Editing a minibinder against a bacterial RidA family protein

The binder covers a mostly helical surface of this RidA family protein, where nonpolar side chains lie among lysines and arginines, with short stretches of loop at the edges. It has 70 residues and meets that surface with two helices.

Target sequence: MALSKKRKPARRKSARQEISVPGLNPPISHYTDAVRFGNLLFLSGLAPLDAKGRLVGGSDPAKQTLKIFRNMKRILDAAGVGFGDVLKVTVYLTHIADRPKINPVRQAFFGKSRPASTLVEVSNLVIPGMRVEIEAVVGLPD

Starting binder: MNTEFTIKNADDKAIKAMLAIVAKGDIDLAQEFIKPVNKFYDAEEDGASDEVKQKYLDKMSEVAKKFAAQ

Nothing here is measured: structures and outcomes alike are computed predictions. Each candidate is made from, and compared with, the best design so far, called the reference. All edits are to the binder.

1. What does D11A, in helix 1, do to the starting design? Prediction: The candidate ranks about level, and the reference stays. Aspartate and alanine both only graze target K63, so the charge seems to contribute little here.

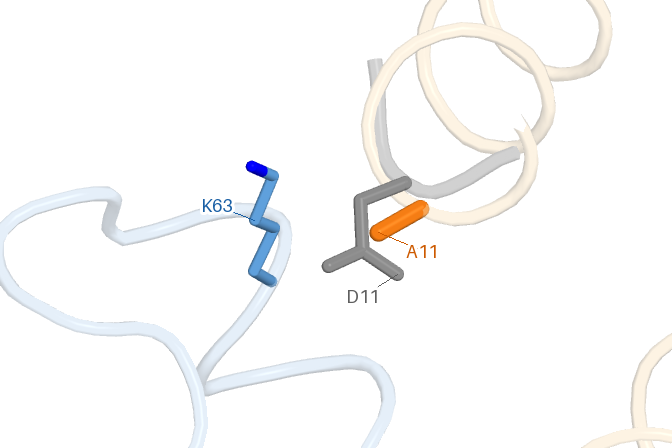
D11A beside target K63, with the old side chain gray, the new one orange and target residues blue. Dashes in these pictures mark polar contacts in a single prediction; the discussion ignores those that don't recur across predictions.

2. How does I34V, which trims a carbon from helix 2, fare? Prediction: It comes out ahead and becomes the reference. I34 rests on target F109, whereas V34 lies against both A108 and F109. The smaller branched side chain may settle more easily onto this nonpolar patch.

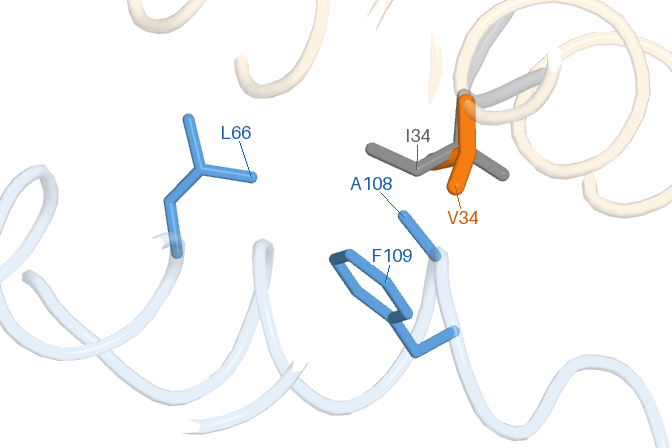
I34V with target L66, A108 and F109.

3. What happens when D11A is paired with V22Y in helix 1? Prediction: Predicted affinity rises, and both edits carry forward. Y22 keeps the valine's contacts with target P104 and Q107 and extends to N103, while A11 now rests on target K63. Elsewhere, binder M18 gains target P104 and binder I27 gains target K112, though some helix 2 contacts go, including the hydrogen bond from binder Q31 to the backbone of target F109. Since D11A alone changed little, the broad tyrosine ring is the likelier cause, but it is never tested alone.

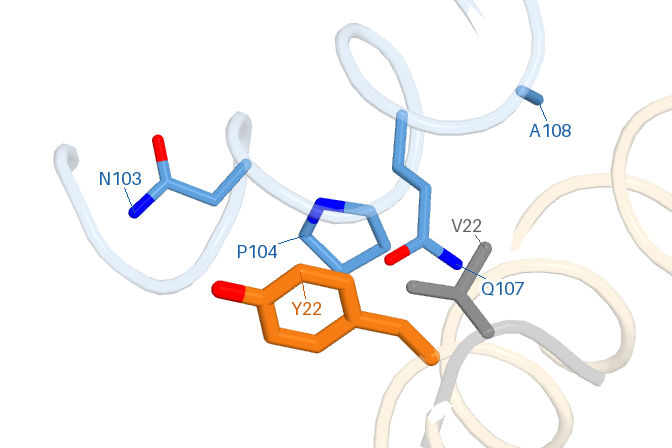
V22Y with target N103, P104, Q107 and A108.

4. Where does D28W, in helix 2, leave the design? Prediction: It scores below the reference and is dropped. D28 forms a salt bridge with target K112; tryptophan can lie against that lysine but cannot pair with its charge. Binder L19 also loses target P104. A new bridge from binder D42 to target K73 apparently does not compensate.

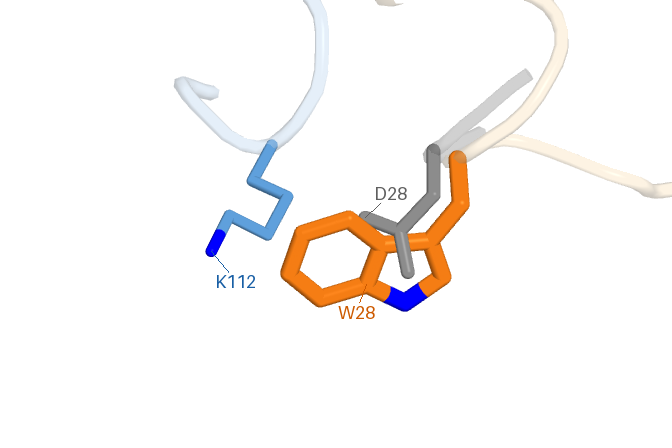
D28W beside target K112.

5. What follows from D12R, a charge reversal in helix 1? Prediction: The candidate ranks far lower and is discarded. D12 sits near the like charge of target D60 but forms a salt bridge with target K63. With arginine, no reliable placement of the binder emerges. Facing the lysine with a positive charge plausibly costs more than any relief near D60.

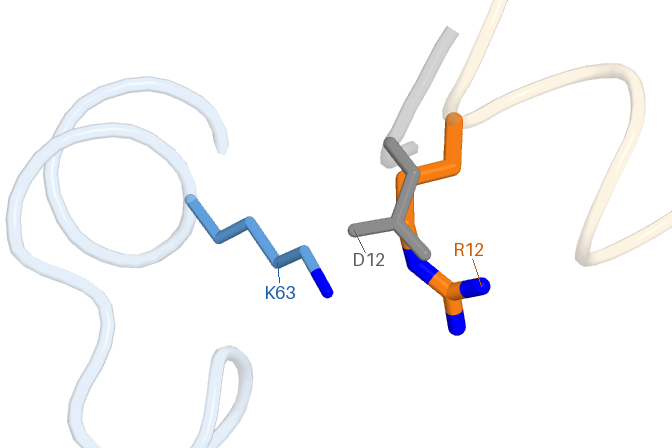
D12R, overlaid on the reference pose, beside target K63.

6. How do A11R in helix 1 and E45M in helix 2 fare together? Prediction: Predicted affinity falls sharply, so neither is kept. In the reference, A11 touches target K63, and E45 forms salt bridges with target K67, R70 and R74. The candidate has no dependable bound structure. Adding a positive charge beside a lysine and removing an acid from a basic cluster could each hurt, and this pair cannot separate them.

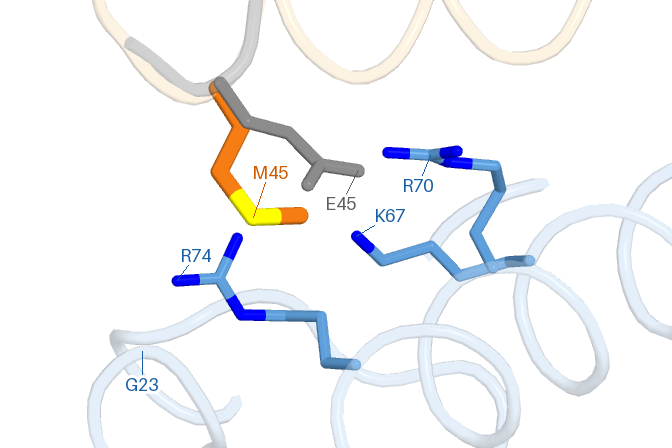
E45M, overlaid on the reference pose, with target K67, R70 and R74.

7. What is the effect of D42S, in helix 2? Prediction: It comes out far behind, leaving the reference in place. D42 pairs with target R70, which the short, neutral serine hardly reaches. The backbone hydrogen bond between binder N38 and R70 also goes, and binder A11 and M18 lose target K63 and P104, respectively. The salt bridge may help seat the whole binder.

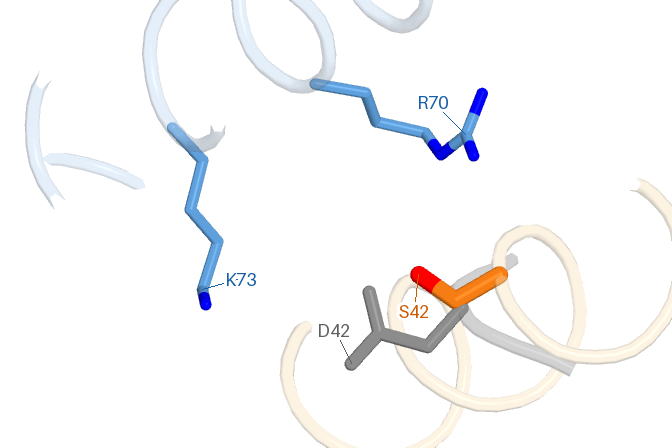
D42S with target R70 and K73.

8. What about I27L together with V34I, both in helix 2? Prediction: Predicted affinity is essentially unchanged, and the reference stands. L27 keeps target Q107 and K112 but loses G111, while I34 covers target A108 and F109 as valine does. Binder N38 loses its backbone hydrogen bond to target R70, and binder D42 gains a bridge to target K73. Similar nonpolar residues seem acceptable at these positions, although the edits could be offsetting each other.

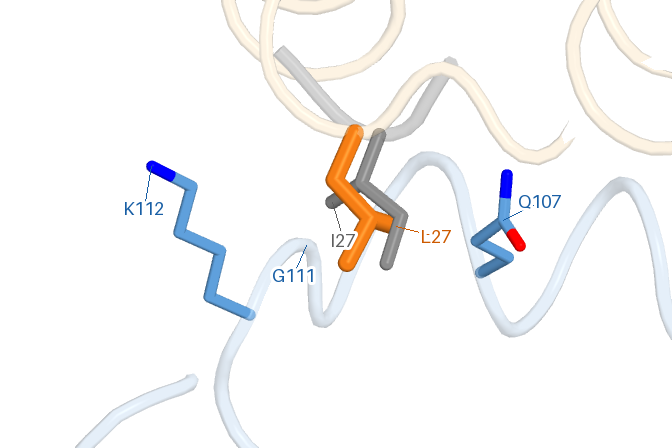
I27L with target Q107, G111 and K112.

9. How does helix 2 respond to A30G and E45K? Prediction: The pair scores far below the reference and is set aside. A30 only brushes target Q107 and A108, whereas E45 pairs with the target's basic cluster. The candidate's position on the target is uncertain. Lysine would be expected to repel that cluster, but glycine can also destabilize a helix, so either edit may contribute.

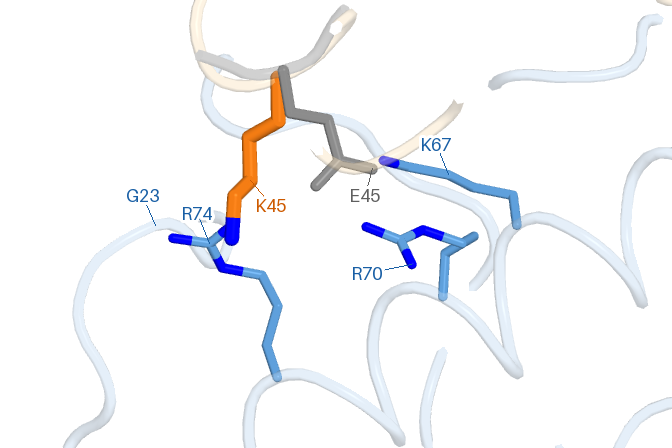
E45K, overlaid on the reference pose, with target K67, R70 and R74.

10. What comes of I15T in helix 1 combined with I27L? Prediction: Predicted affinity is much lower, and both edits are dropped. I15 nestles against target A62, K63 and L66, and I27 against target Q107, G111 and K112; the candidate yields no trustworthy arrangement. Because I27L is tolerated in candidate 8, albeit alongside V34I, suspicion falls on putting a smaller, polar threonine into a nonpolar contact.

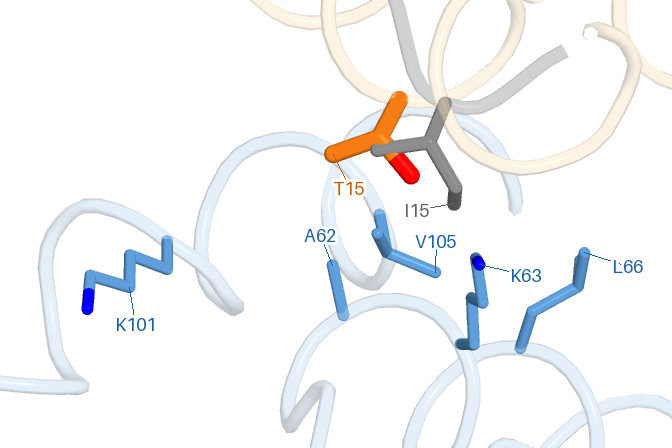
I15T with target A62, K63, L66 and V105.

11. Where do M18Q in helix 1 and Q31E in helix 2 place the design? Prediction: It ranks far lower, and the reference holds. M18 lies across target P104, V105 and A108, and Q31 against target G111. The edited binder finds no convincing placement. Glutamine's polar amide seems a poor match for methionine's nonpolar surroundings, but the new charge at binder position 31 may share the blame.

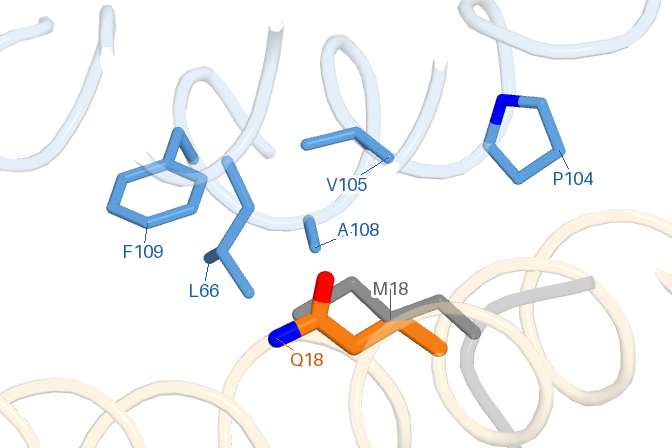
M18Q, overlaid on the reference pose, with target P104, V105, A108 and F109.

12. What do K13N and L19A, both in helix 1, bring? Prediction: The candidate scores above the reference and replaces it, carrying both edits forward. Neither lysine nor asparagine at binder position 13 touches the target consistently, and A19 rests on target P104 as leucine does. The contacts do not explain the gain, and neither edit can claim it alone.

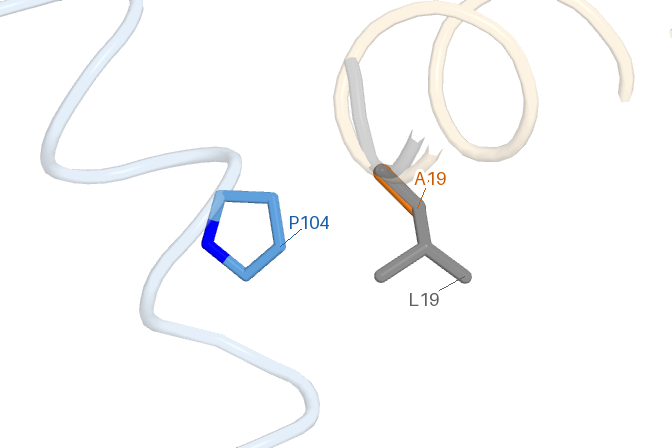
L19A beside target P104.

13. How does N38Q, which lengthens an amide side chain in helix 2, fare? Prediction: Predicted affinity falls steeply, so asparagine stays. N38 hydrogen-bonds to target R70, including through a backbone contact, and lies against target K73. Glutamine touches both but loses the hydrogen bonds, and binder I15 and M18 lose target L66 and P104, respectively. The extra methylene probably misplaces the amide and shifts the binder.

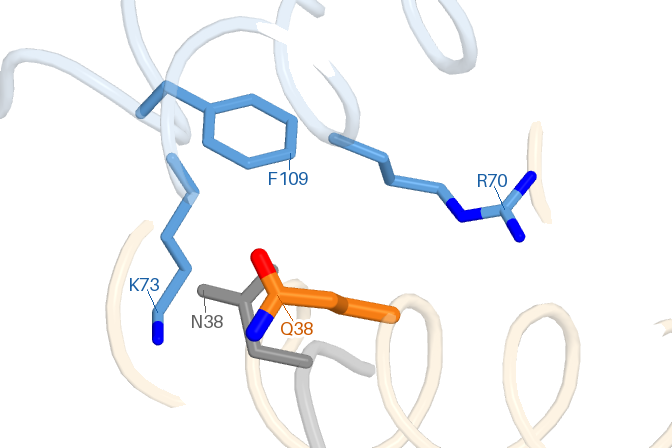
N38Q with target R70, K73 and F109.

14. What does E45A do on its own? Prediction: It comes out behind and is not kept. The salt bridges to target K67, R70 and R74 give way to a faint touch on R74, and binder N38 loses its backbone hydrogen bond to R70. This single edit supports the inference that the acid itself matters.

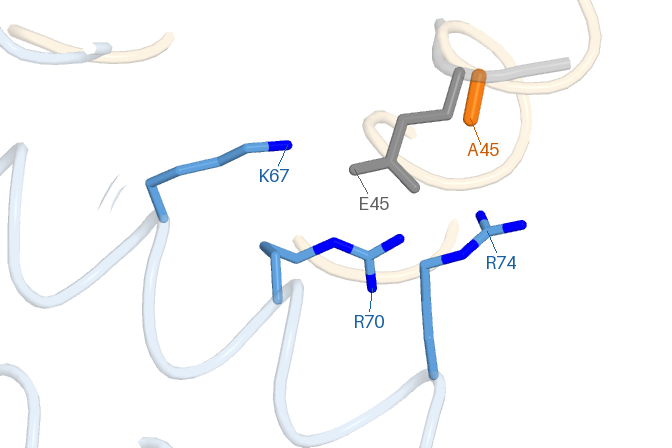
E45A with target K67, R70 and R74.

15. What happens with Y41H and E45M, a turn apart in helix 2? Prediction: The candidate ranks far below the reference, which remains. Y41 lies on target L66 and R70, next to the salt bridges of binder E45; after the edits, no bound arrangement is credible. The drop exceeds that for E45A, which could reflect histidine's smaller, more polar ring, methionine's bulk, or both.

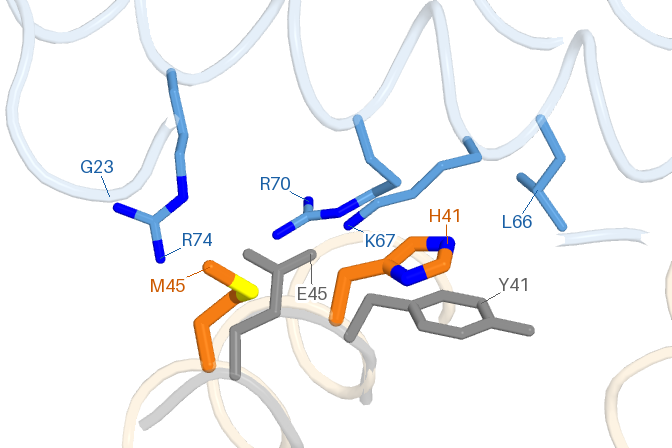
E45M and Y41H, overlaid on the reference pose, with target L66, K67, R70 and R74.

16. What is the result of D12E in helix 1 with Q31S in helix 2? Prediction: The two designs rank about the same, and the reference is retained. E12 preserves the salt bridge with target K63 and remains near target D60. S31 only skims target A108 and G111, where glutamine rests on G111. Charge seems to matter more than length at binder position 12, and the contact from position 31 looks dispensable.

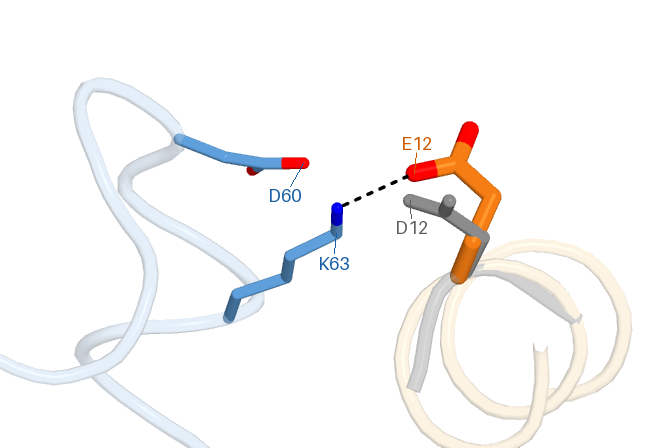
D12E with target D60 and K63.

The best design overall is candidate 12, which carries D11A, K13N, L19A, V22Y and I34V. It ranks far above the start in the prediction, with a confidently modelled interface.

Final binder: MNTEFTIKNAADNAIKAMAAIYAKGDIDLAQEFVKPVNKFYDAEEDGASDEVKQKYLDKMSEVAKKFAAQ

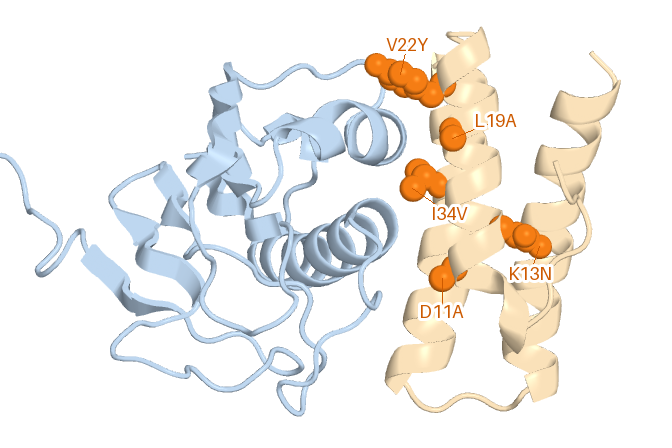
The final complex, with the target pale blue, the binder pale orange and side chains that differ from the start as orange spheres.

What does this target want from a binder? The predictions favor acids facing its basic residues: aspartate or glutamate at binder position 12 for target K63, D28 for target K112, D42 for target R70, and E45 for target K67, R70 and R74. They also favor the short amide of binder N38, hydrogen-bonded to target R70.

Between these charges, the favored designs supply nonpolar and aromatic surface: binder I15 and Y41 on target L66, M18 and Y22 around target P104, and V34 on target A108 and F109. That evidence is less direct, since most of these positions change only in paired edits. Alanine suffices at binder positions 11 and 19, and positions 27 and 31 allow some variation. The predictions argue against neutralizing or reversing those acids, against lengthening N38 and, more tentatively, against polar replacements for I15 and M18.